The target is N utilization substance protein B from Anaplasma.

Target sequence: MGVGSESDNLPWYSGKTSARFLAVQGAYSMMFSSYSTEDLDELLEHLCEMRDVLGLGRVDKRLLTKILGSMLSKYSEIDAIISEHISKKWTMDRINLISLSVMRAGICELLCFNTNESVVINEYVDIASYALEDAEVDFVNAILNKAKVVRLGRGAEVQDLVSNGVALLPKSC

Starting binder sequence: MEALFELIFAYSLSKPDEALKMFSAHFEEDLENGIISPEEIKEIKELLEKVADKYPGNPYLEKVKDLINQ

Computed backbone of the complex, before any changes:
Amino acid sequence: MGVGSESDNLPWYSGKTSARFLAVQGAYSMMFSSYSTEDLDELLEHLCEMRDVLGLGRVDKRLLTKILGSMLSKYSEIDAIISEHISKKWTMDRINLISLSVMRAGICELLCFNTNESVVINEYVDIASYALEDAEVDFVNAILNKAKVVRLGRGAEVQDLVSNGVALLPKSC
Amino acid sequence: MEALFELIFAYSLSKPDEALKMFSAHFEEDLENGIISPEEIKEIKELLEKVADKYPGNPYLEKVKDLINQ
């Protein structure tokens, strides 16, 4: 049973950093398995099992759940942003899957949430820096900065879905 | 540290075999080519010890353990 949270916007609270790390792991998992929004609880359970193994401490499960759900619902939009910028800047024969996972989770938070853009980018670049060489980290940073200009206000997002016949279900981000 | 994080991320999967197969192949290649540092090998060994019971008898993890002991 989790501890009740009255305020989860404390800027230095490690629970949000841990949630973002697990969201990157979730993005990685989505590359190896076909998940839908109905599978979210299973994915969350598996990610939380690894919390103790990795020594992550407290995890902001509300943030983690929201990021995972948004990645599942906005999969195509996120990938389109990444694919556009990778094809212009990168000639690699293969894409580093950890880099892609960081990009997917980071872009999801930039597009779907009201968190300060600099905070989001710094958090995900820090995650990349633990795993990746400097050139890959620079690439992740560049992609996230290019993605930050897209604004997804809740009103604008809902209007777009209604106008397009609701190809995807509305989600709370 | 890429190999270490491939292992970390594979442990979050409900069906890890494809990810663990990929990890073991990348680890073997990096080890053979002298790309993987002794520090990264140490951290991979420590993680394997922490999670030894999660996938008992997994052939890809056993392969990595054998390679580390060479």

All structures and binding outcomes here are predictions from a model, not measurements.

## Design 1: L13V

The binder's loop residue Leu13 rests against target Ser29 and Phe32. What does shortening it with L13V do?

By the model, this design is more likely to bind, and it becomes the incumbent. Val13 keeps those contacts and adds target Tyr28, so a compact, branched side chain may fit this aromatic patch better.

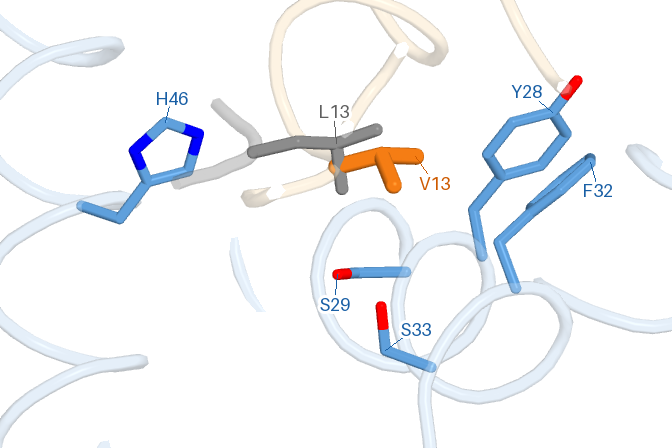
L13V beside target Tyr28, Ser29 and Phe32, with the old side chain gray, the new one orange and target residues blue. Here and below, any dashes link polar atoms that lie close in one sampled model; the text goes by what most predictions agree on, which may be fewer bonds.

## Design 2: A3D and V13H

Binder Ala3, in helix 1, grazes target Arg94, while Val13 meets target Tyr28, Ser29 and Phe32. How do A3D and V13H fare together?

Predicted binding becomes less likely, so the incumbent stays. Asp3 makes no lasting contact, and His13 loses target Tyr28. A polar ring may suit that patch poorly, though either substitution could be responsible.

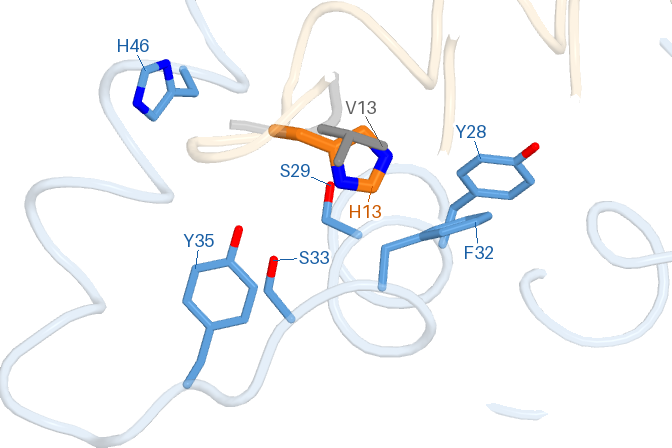
V13H near target Tyr28, Ser29 and Phe32.

## Design 3: E6K and M22H

Binder Glu6, in helix 1, forms a salt bridge with target Arg94, and Met22, in helix 2, touches target Phe32, Met92 and Leu97. What follows from E6K with M22H?

The model rates this design less likely to bind than the incumbent. Lys6 trades the bridge for contact with target Ile98, and His22 loses target Met92. Charge reversal or reduced nonpolar contact could explain the decline.

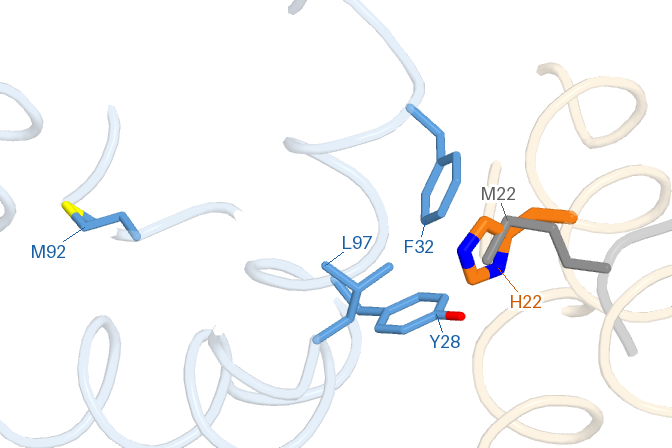
M22H among target Phe32, Met92 and Leu97.

## Design 4: F9H

Phe9, in binder helix 1, nestles among target Phe21, Val24, Gln25, Tyr28 and Ile98. Does the smaller ring of F9H suit this site?

Binding is far less likely, by the model. The binder shifts, with His9 hydrogen bonding to target Ser29 and touching Phe32. The mostly hydrophobic pocket it leaves probably disfavors a polar ring.

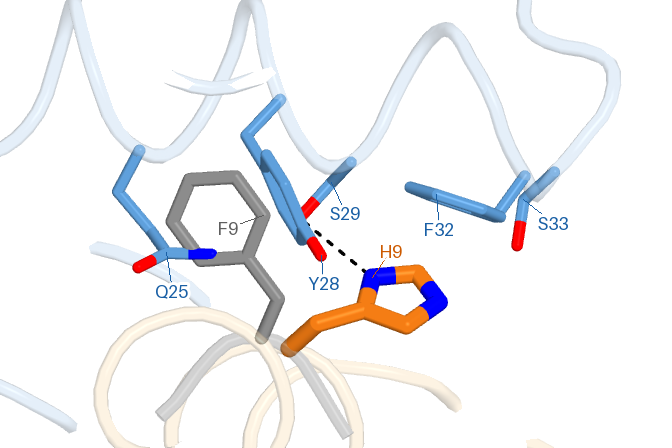
F9H near target Ser29 and Phe32, with the old binder overlaid on the new pose.

## Design 5: F9Y

The incumbent retains Phe9 in that same pocket. What if F9Y adds just a hydroxyl?

This design is also predicted to be far less likely to bind. It cannot be placed reliably, so its contacts are unknown. The pocket may lack room or a hydrogen bonding partner for the hydroxyl.

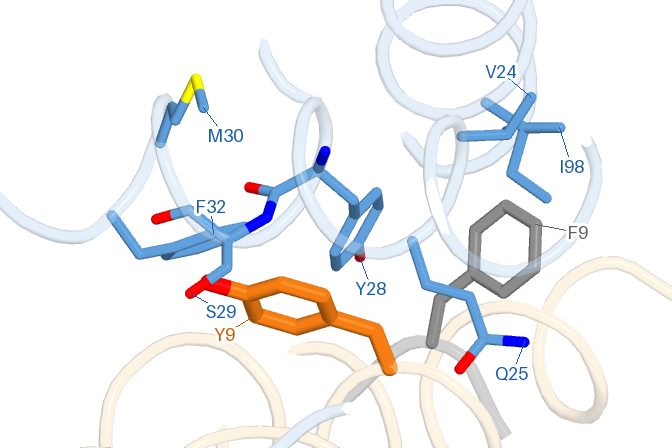
F9Y overlaid on the earlier design's pose, near target Val24, Gln25 and Tyr28.

## Design 6: L4I and E6L

In binder helix 1, Leu4 has no regular target partner, while Glu6 pairs with target Arg94. What comes of L4I and E6L?

The modelled chance of binding falls far below the incumbent's, and no dependable arrangement emerges. Removing the salt bridge may contribute, as may isoleucine's weaker preference for helices.

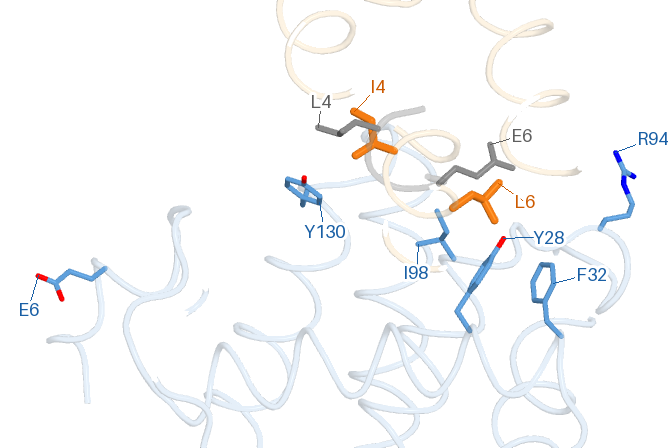
E6L and L4I with target Tyr28, Arg94 and Ile98.

## Design 7: F9T and H26V

Binder Phe9 fills the pocket around target Val24, and His26, in helix 2, lies against target Asp93 and Arg94. How does the model respond to F9T with H26V?

It finds binding far less likely and settles on no clear placement. Threonine is probably too small and polar to replace Phe9, although H26V may share the blame.

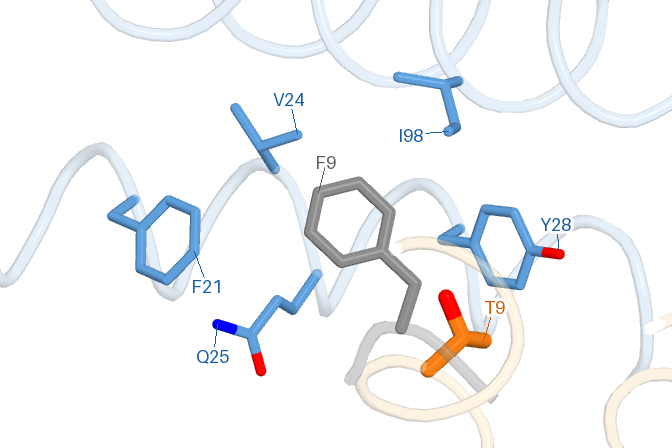
F9T overlaid on the earlier design's pose, among target Phe21, Val24 and Tyr28.

## Design 8: E46S and K50E

In binder helix 3, Glu46 brushes target Val3 and Ser5, while Lys50 touches target Val53 and hydrogen bonds to its backbone. Where do E46S and K50E lead?

The result is less likely to bind, by the model, and the incumbent holds. Ser46 has no stable contact, and Glu50 only skims target Val53. Glutamate cannot donate lysine's hydrogen bond, which may be part of the cost.

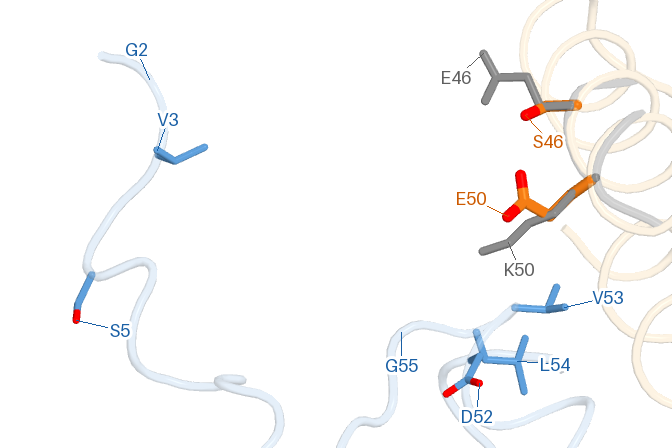
K50E and E46S with target Val3, Ser5 and Val53.

## Design 9: I8Y and H26E

Ile8, in binder helix 1, meets target Leu54, and binder His26 meets target Asp93 and Arg94. What happens with I8Y and H26E?

The prediction makes binding far less likely. Tyr8 reaches target Phe21, Gln25, Met50 and Leu54, hydrogen bonding to Gln25 and the Met50 backbone, but Glu26 disengages. Repulsion from target Asp93 or strain from the bulky tyrosine could outweigh the added contacts.

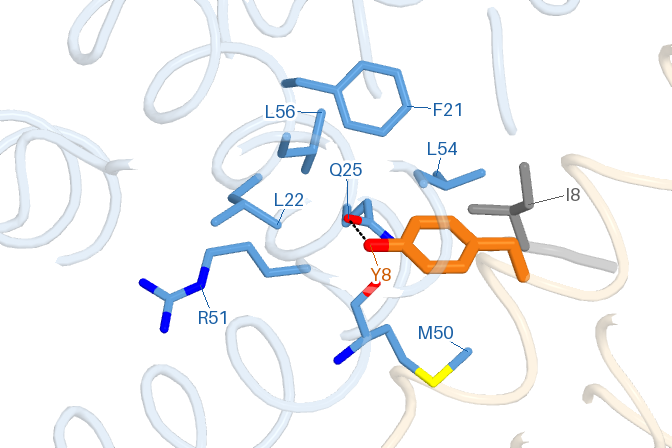
I8Y among target Phe21, Gln25, Met50 and Leu54.

## Design 10: V13M and L47W

The incumbent still carries only L13V. Its Val13 sits against target Tyr28, Ser29 and Phe32, and its Leu47, in helix 3, grazes target Val53. What do the larger side chains of V13M and L47W bring?

They leave the design far less likely to bind, by the model. Crowding is plausible, but there is no trustworthy structure to explain the result.

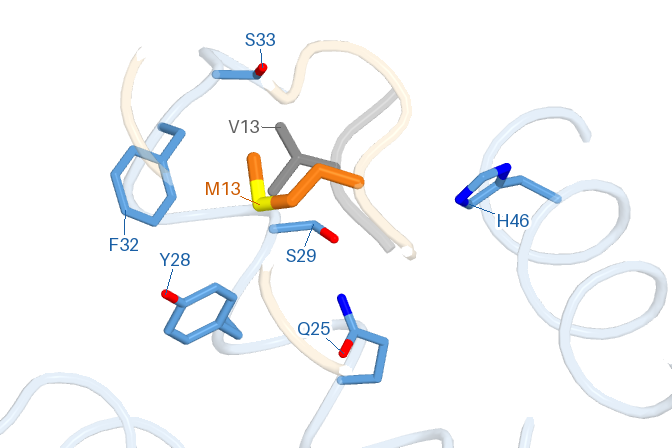
V13M beside target Tyr28, Ser29 and Phe32.

## Design 11: E2K and F5Y

In binder helix 1, Glu2 forms a salt bridge with target Arg94 and touches Ile95, but lies near the target's similarly charged Glu133. Binder Phe5 contacts target Leu10, Phe21, Tyr130 and Ala131. How do E2K and F5Y compare?

The model judges this design more likely to bind, making it the incumbent. Lys2 lightly contacts target Ala131 and Glu133, while Tyr5 keeps target Phe21, Tyr130 and Ala131. Relief of charge repulsion may help, even though the binder's salt bridges to target Arg94 disappear. Neither substitution can be credited alone.

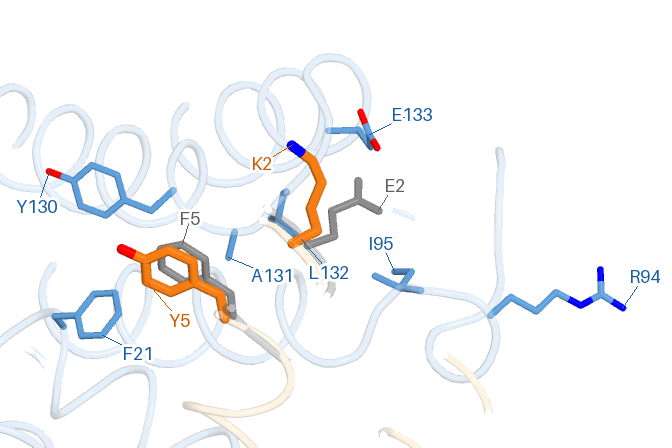
F5Y and E2K with target Phe21, Arg94, Tyr130 and Glu133.

## Design 12: Y5V

Binder Tyr5 now lies against target Phe21, Tyr130 and Ala131. What is the effect of Y5V?

Binding becomes less likely in the prediction. Val5 retains only target Ala131, suggesting that this position needs a ring to reach the target's aromatic residues.

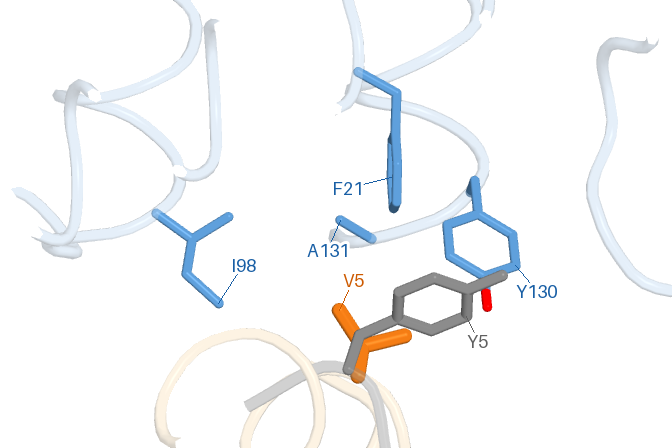
Y5V beside target Phe21, Tyr130 and Ala131.

## Design 13: Y5F and A10G

The incumbent keeps Tyr5 on that aromatic patch, and its Ala10, also in helix 1, brushes target Tyr28. What about Y5F with A10G?

By the model, this pair makes binding less likely. Both positions keep their partners, so their contacts do not explain it. Glycine may loosen the helix, or the tyrosine hydroxyl may matter.

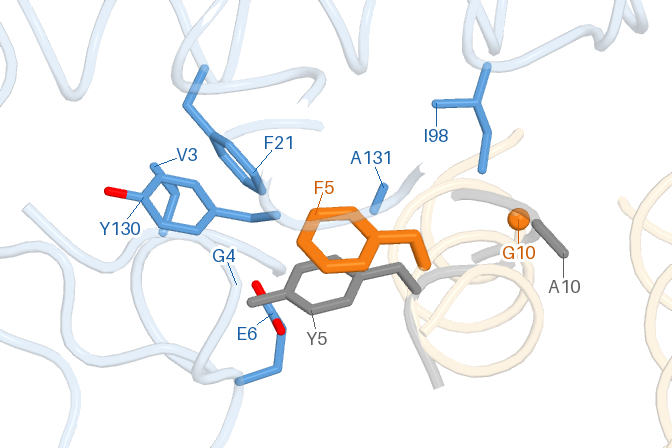
Y5F and A10G with target Phe21, Tyr130 and Ala131.

## Design 14: K2V and A19I

Binder Lys2 skims target Ala131 and Glu133, while Ala19, in helix 2, rests on target Phe32. How do K2V and A19I turn out?

The design is computed to be far less likely to bind than the incumbent, and its placement is uncertain. Isoleucine might crowd target Phe32, or losing the positive charge near target Glu133 might hurt.

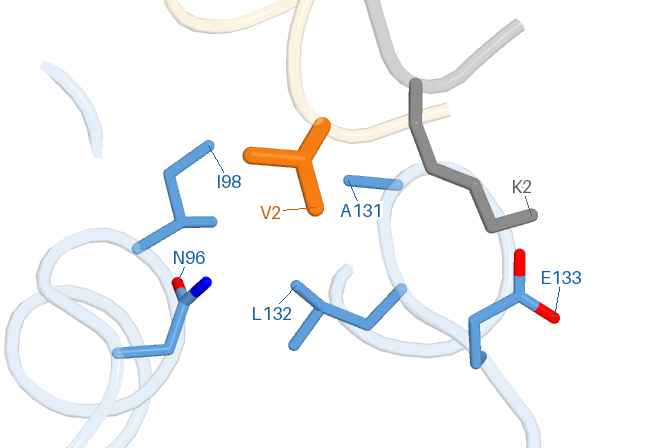
K2V near target Ala131, Leu132 and Glu133.

## Design 15: E6K and Y11L

Binder Glu6 now only grazes target Ile98. Further along helix 1, Tyr11 touches target Met50 and hydrogen bonds through its backbone to target His46. What do E6K and Y11L change?

Predicted binding is more likely, and both substitutions enter the incumbent. Lys6 meets target Ala131, and Leu11 preserves the tyrosine's contacts, so a ring seems unnecessary there. Binder Lys2 also settles against target Ala131, and binder Lys50 regains its hold on target Val53. Unlike in design 3, E6K has no salt bridge to break, though its companion substitution also differs.

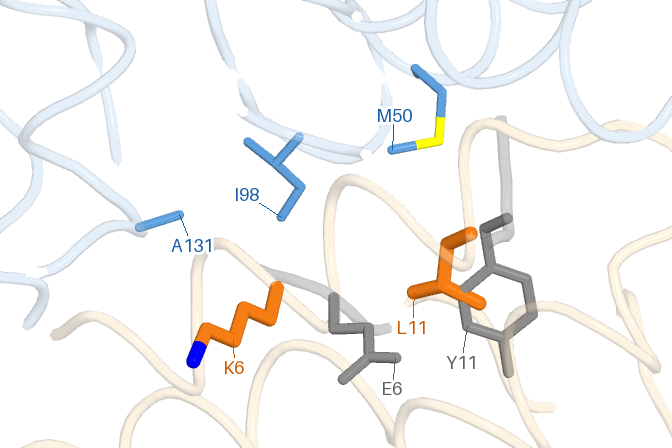
Y11L and E6K with target Met50, Ile98 and Ala131.

## Design 16: Y5D and K6Q

Binder Tyr5 now contacts target Leu10, Phe21, Tyr130 and Ala131 and hydrogen bonds to target Tyr13. Binder Lys6 also touches Ala131. What results from Y5D and K6Q?

The model considers binding far less likely. Asp5 keeps only target Ala131, and Gln6 has no persistent partner. A short, charged side chain probably suits the aromatic patch poorly, though K6Q may contribute.

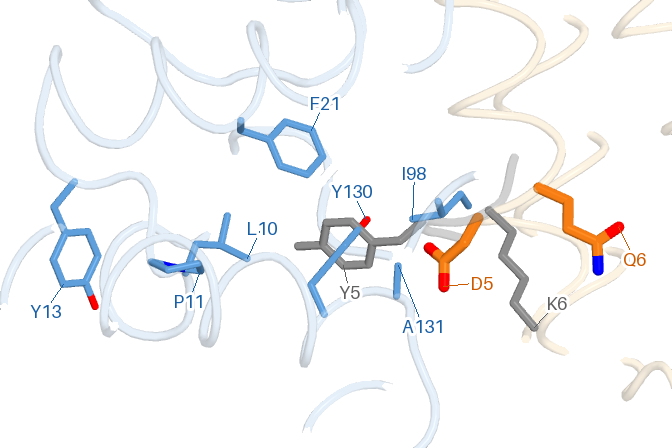
Y5D and K6Q with target Tyr13, Phe21, Tyr130 and Ala131.

## Design 17: K6L

The incumbent still has Lys6 against target Ala131. What does K6L do alone?

The design is about as likely to bind, by the model, so the incumbent stays. Leu6 brushes target Tyr28 and Ile98, while binder Met1 gains contacts and binder Lys2 loses them. A positive charge at position 6 appears dispensable.

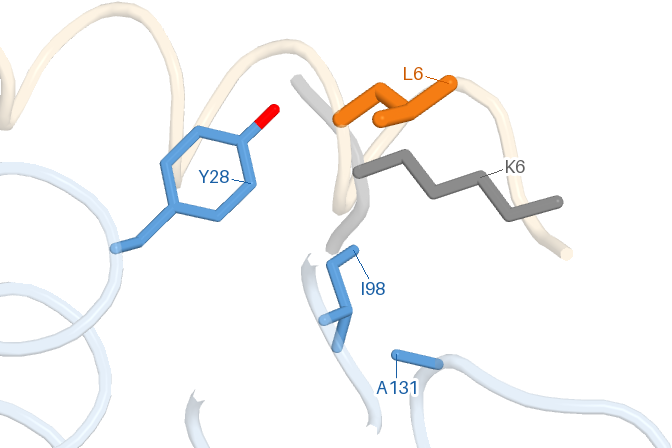
K6L near target Tyr28, Ile98 and Ala131.

## What the predictions favor

Design 15 is the best overall, carrying E2K, F5Y, E6K, Y11L and L13V. The model is confident of its interface and rates it far more likely to bind than the start.

Its sequence: MKALYKLIFALSVSKPDEALKMFSAHFEEDLENGIISPEEIKEIKELLEKVADKYPGNPYLEKVKDLINQ

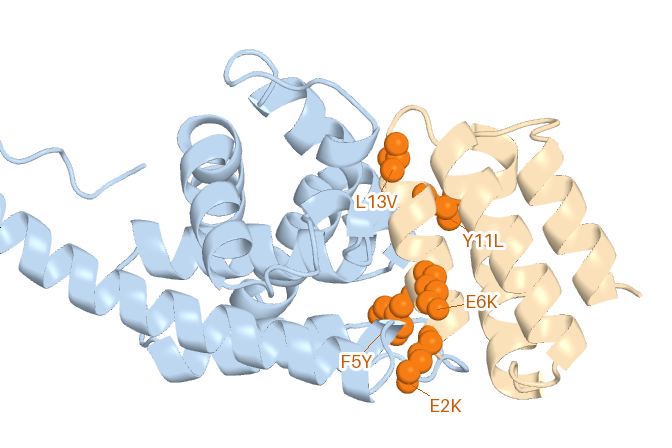
The final complex, with the target pale blue, the binder pale orange and side chains that differ from the start as orange spheres.

The predictions favor an interface built on binder helix 1. Position 9 wants phenylalanine in the pocket around target Val24 and Tyr28, and position 5 wants an aromatic ring against target Phe21 and Tyr130. Aliphatic Ile8 and Leu11 cover target Leu54 and Met50, while binder Val13, Ala19 and Met22 make nonpolar contact with target Phe32.

On the weaker evidence of paired substitutions, the model favors lysine at binder position 2, near target Glu133, and at position 50, beside target Val53. Position 6 accepts lysine or leucine in the final design. The predictions argue most clearly against polar groups at position 9 and small side chains at position 5, and more tentatively against extra bulk at 8, 13 or 19, glycine at 10, and replacing His26.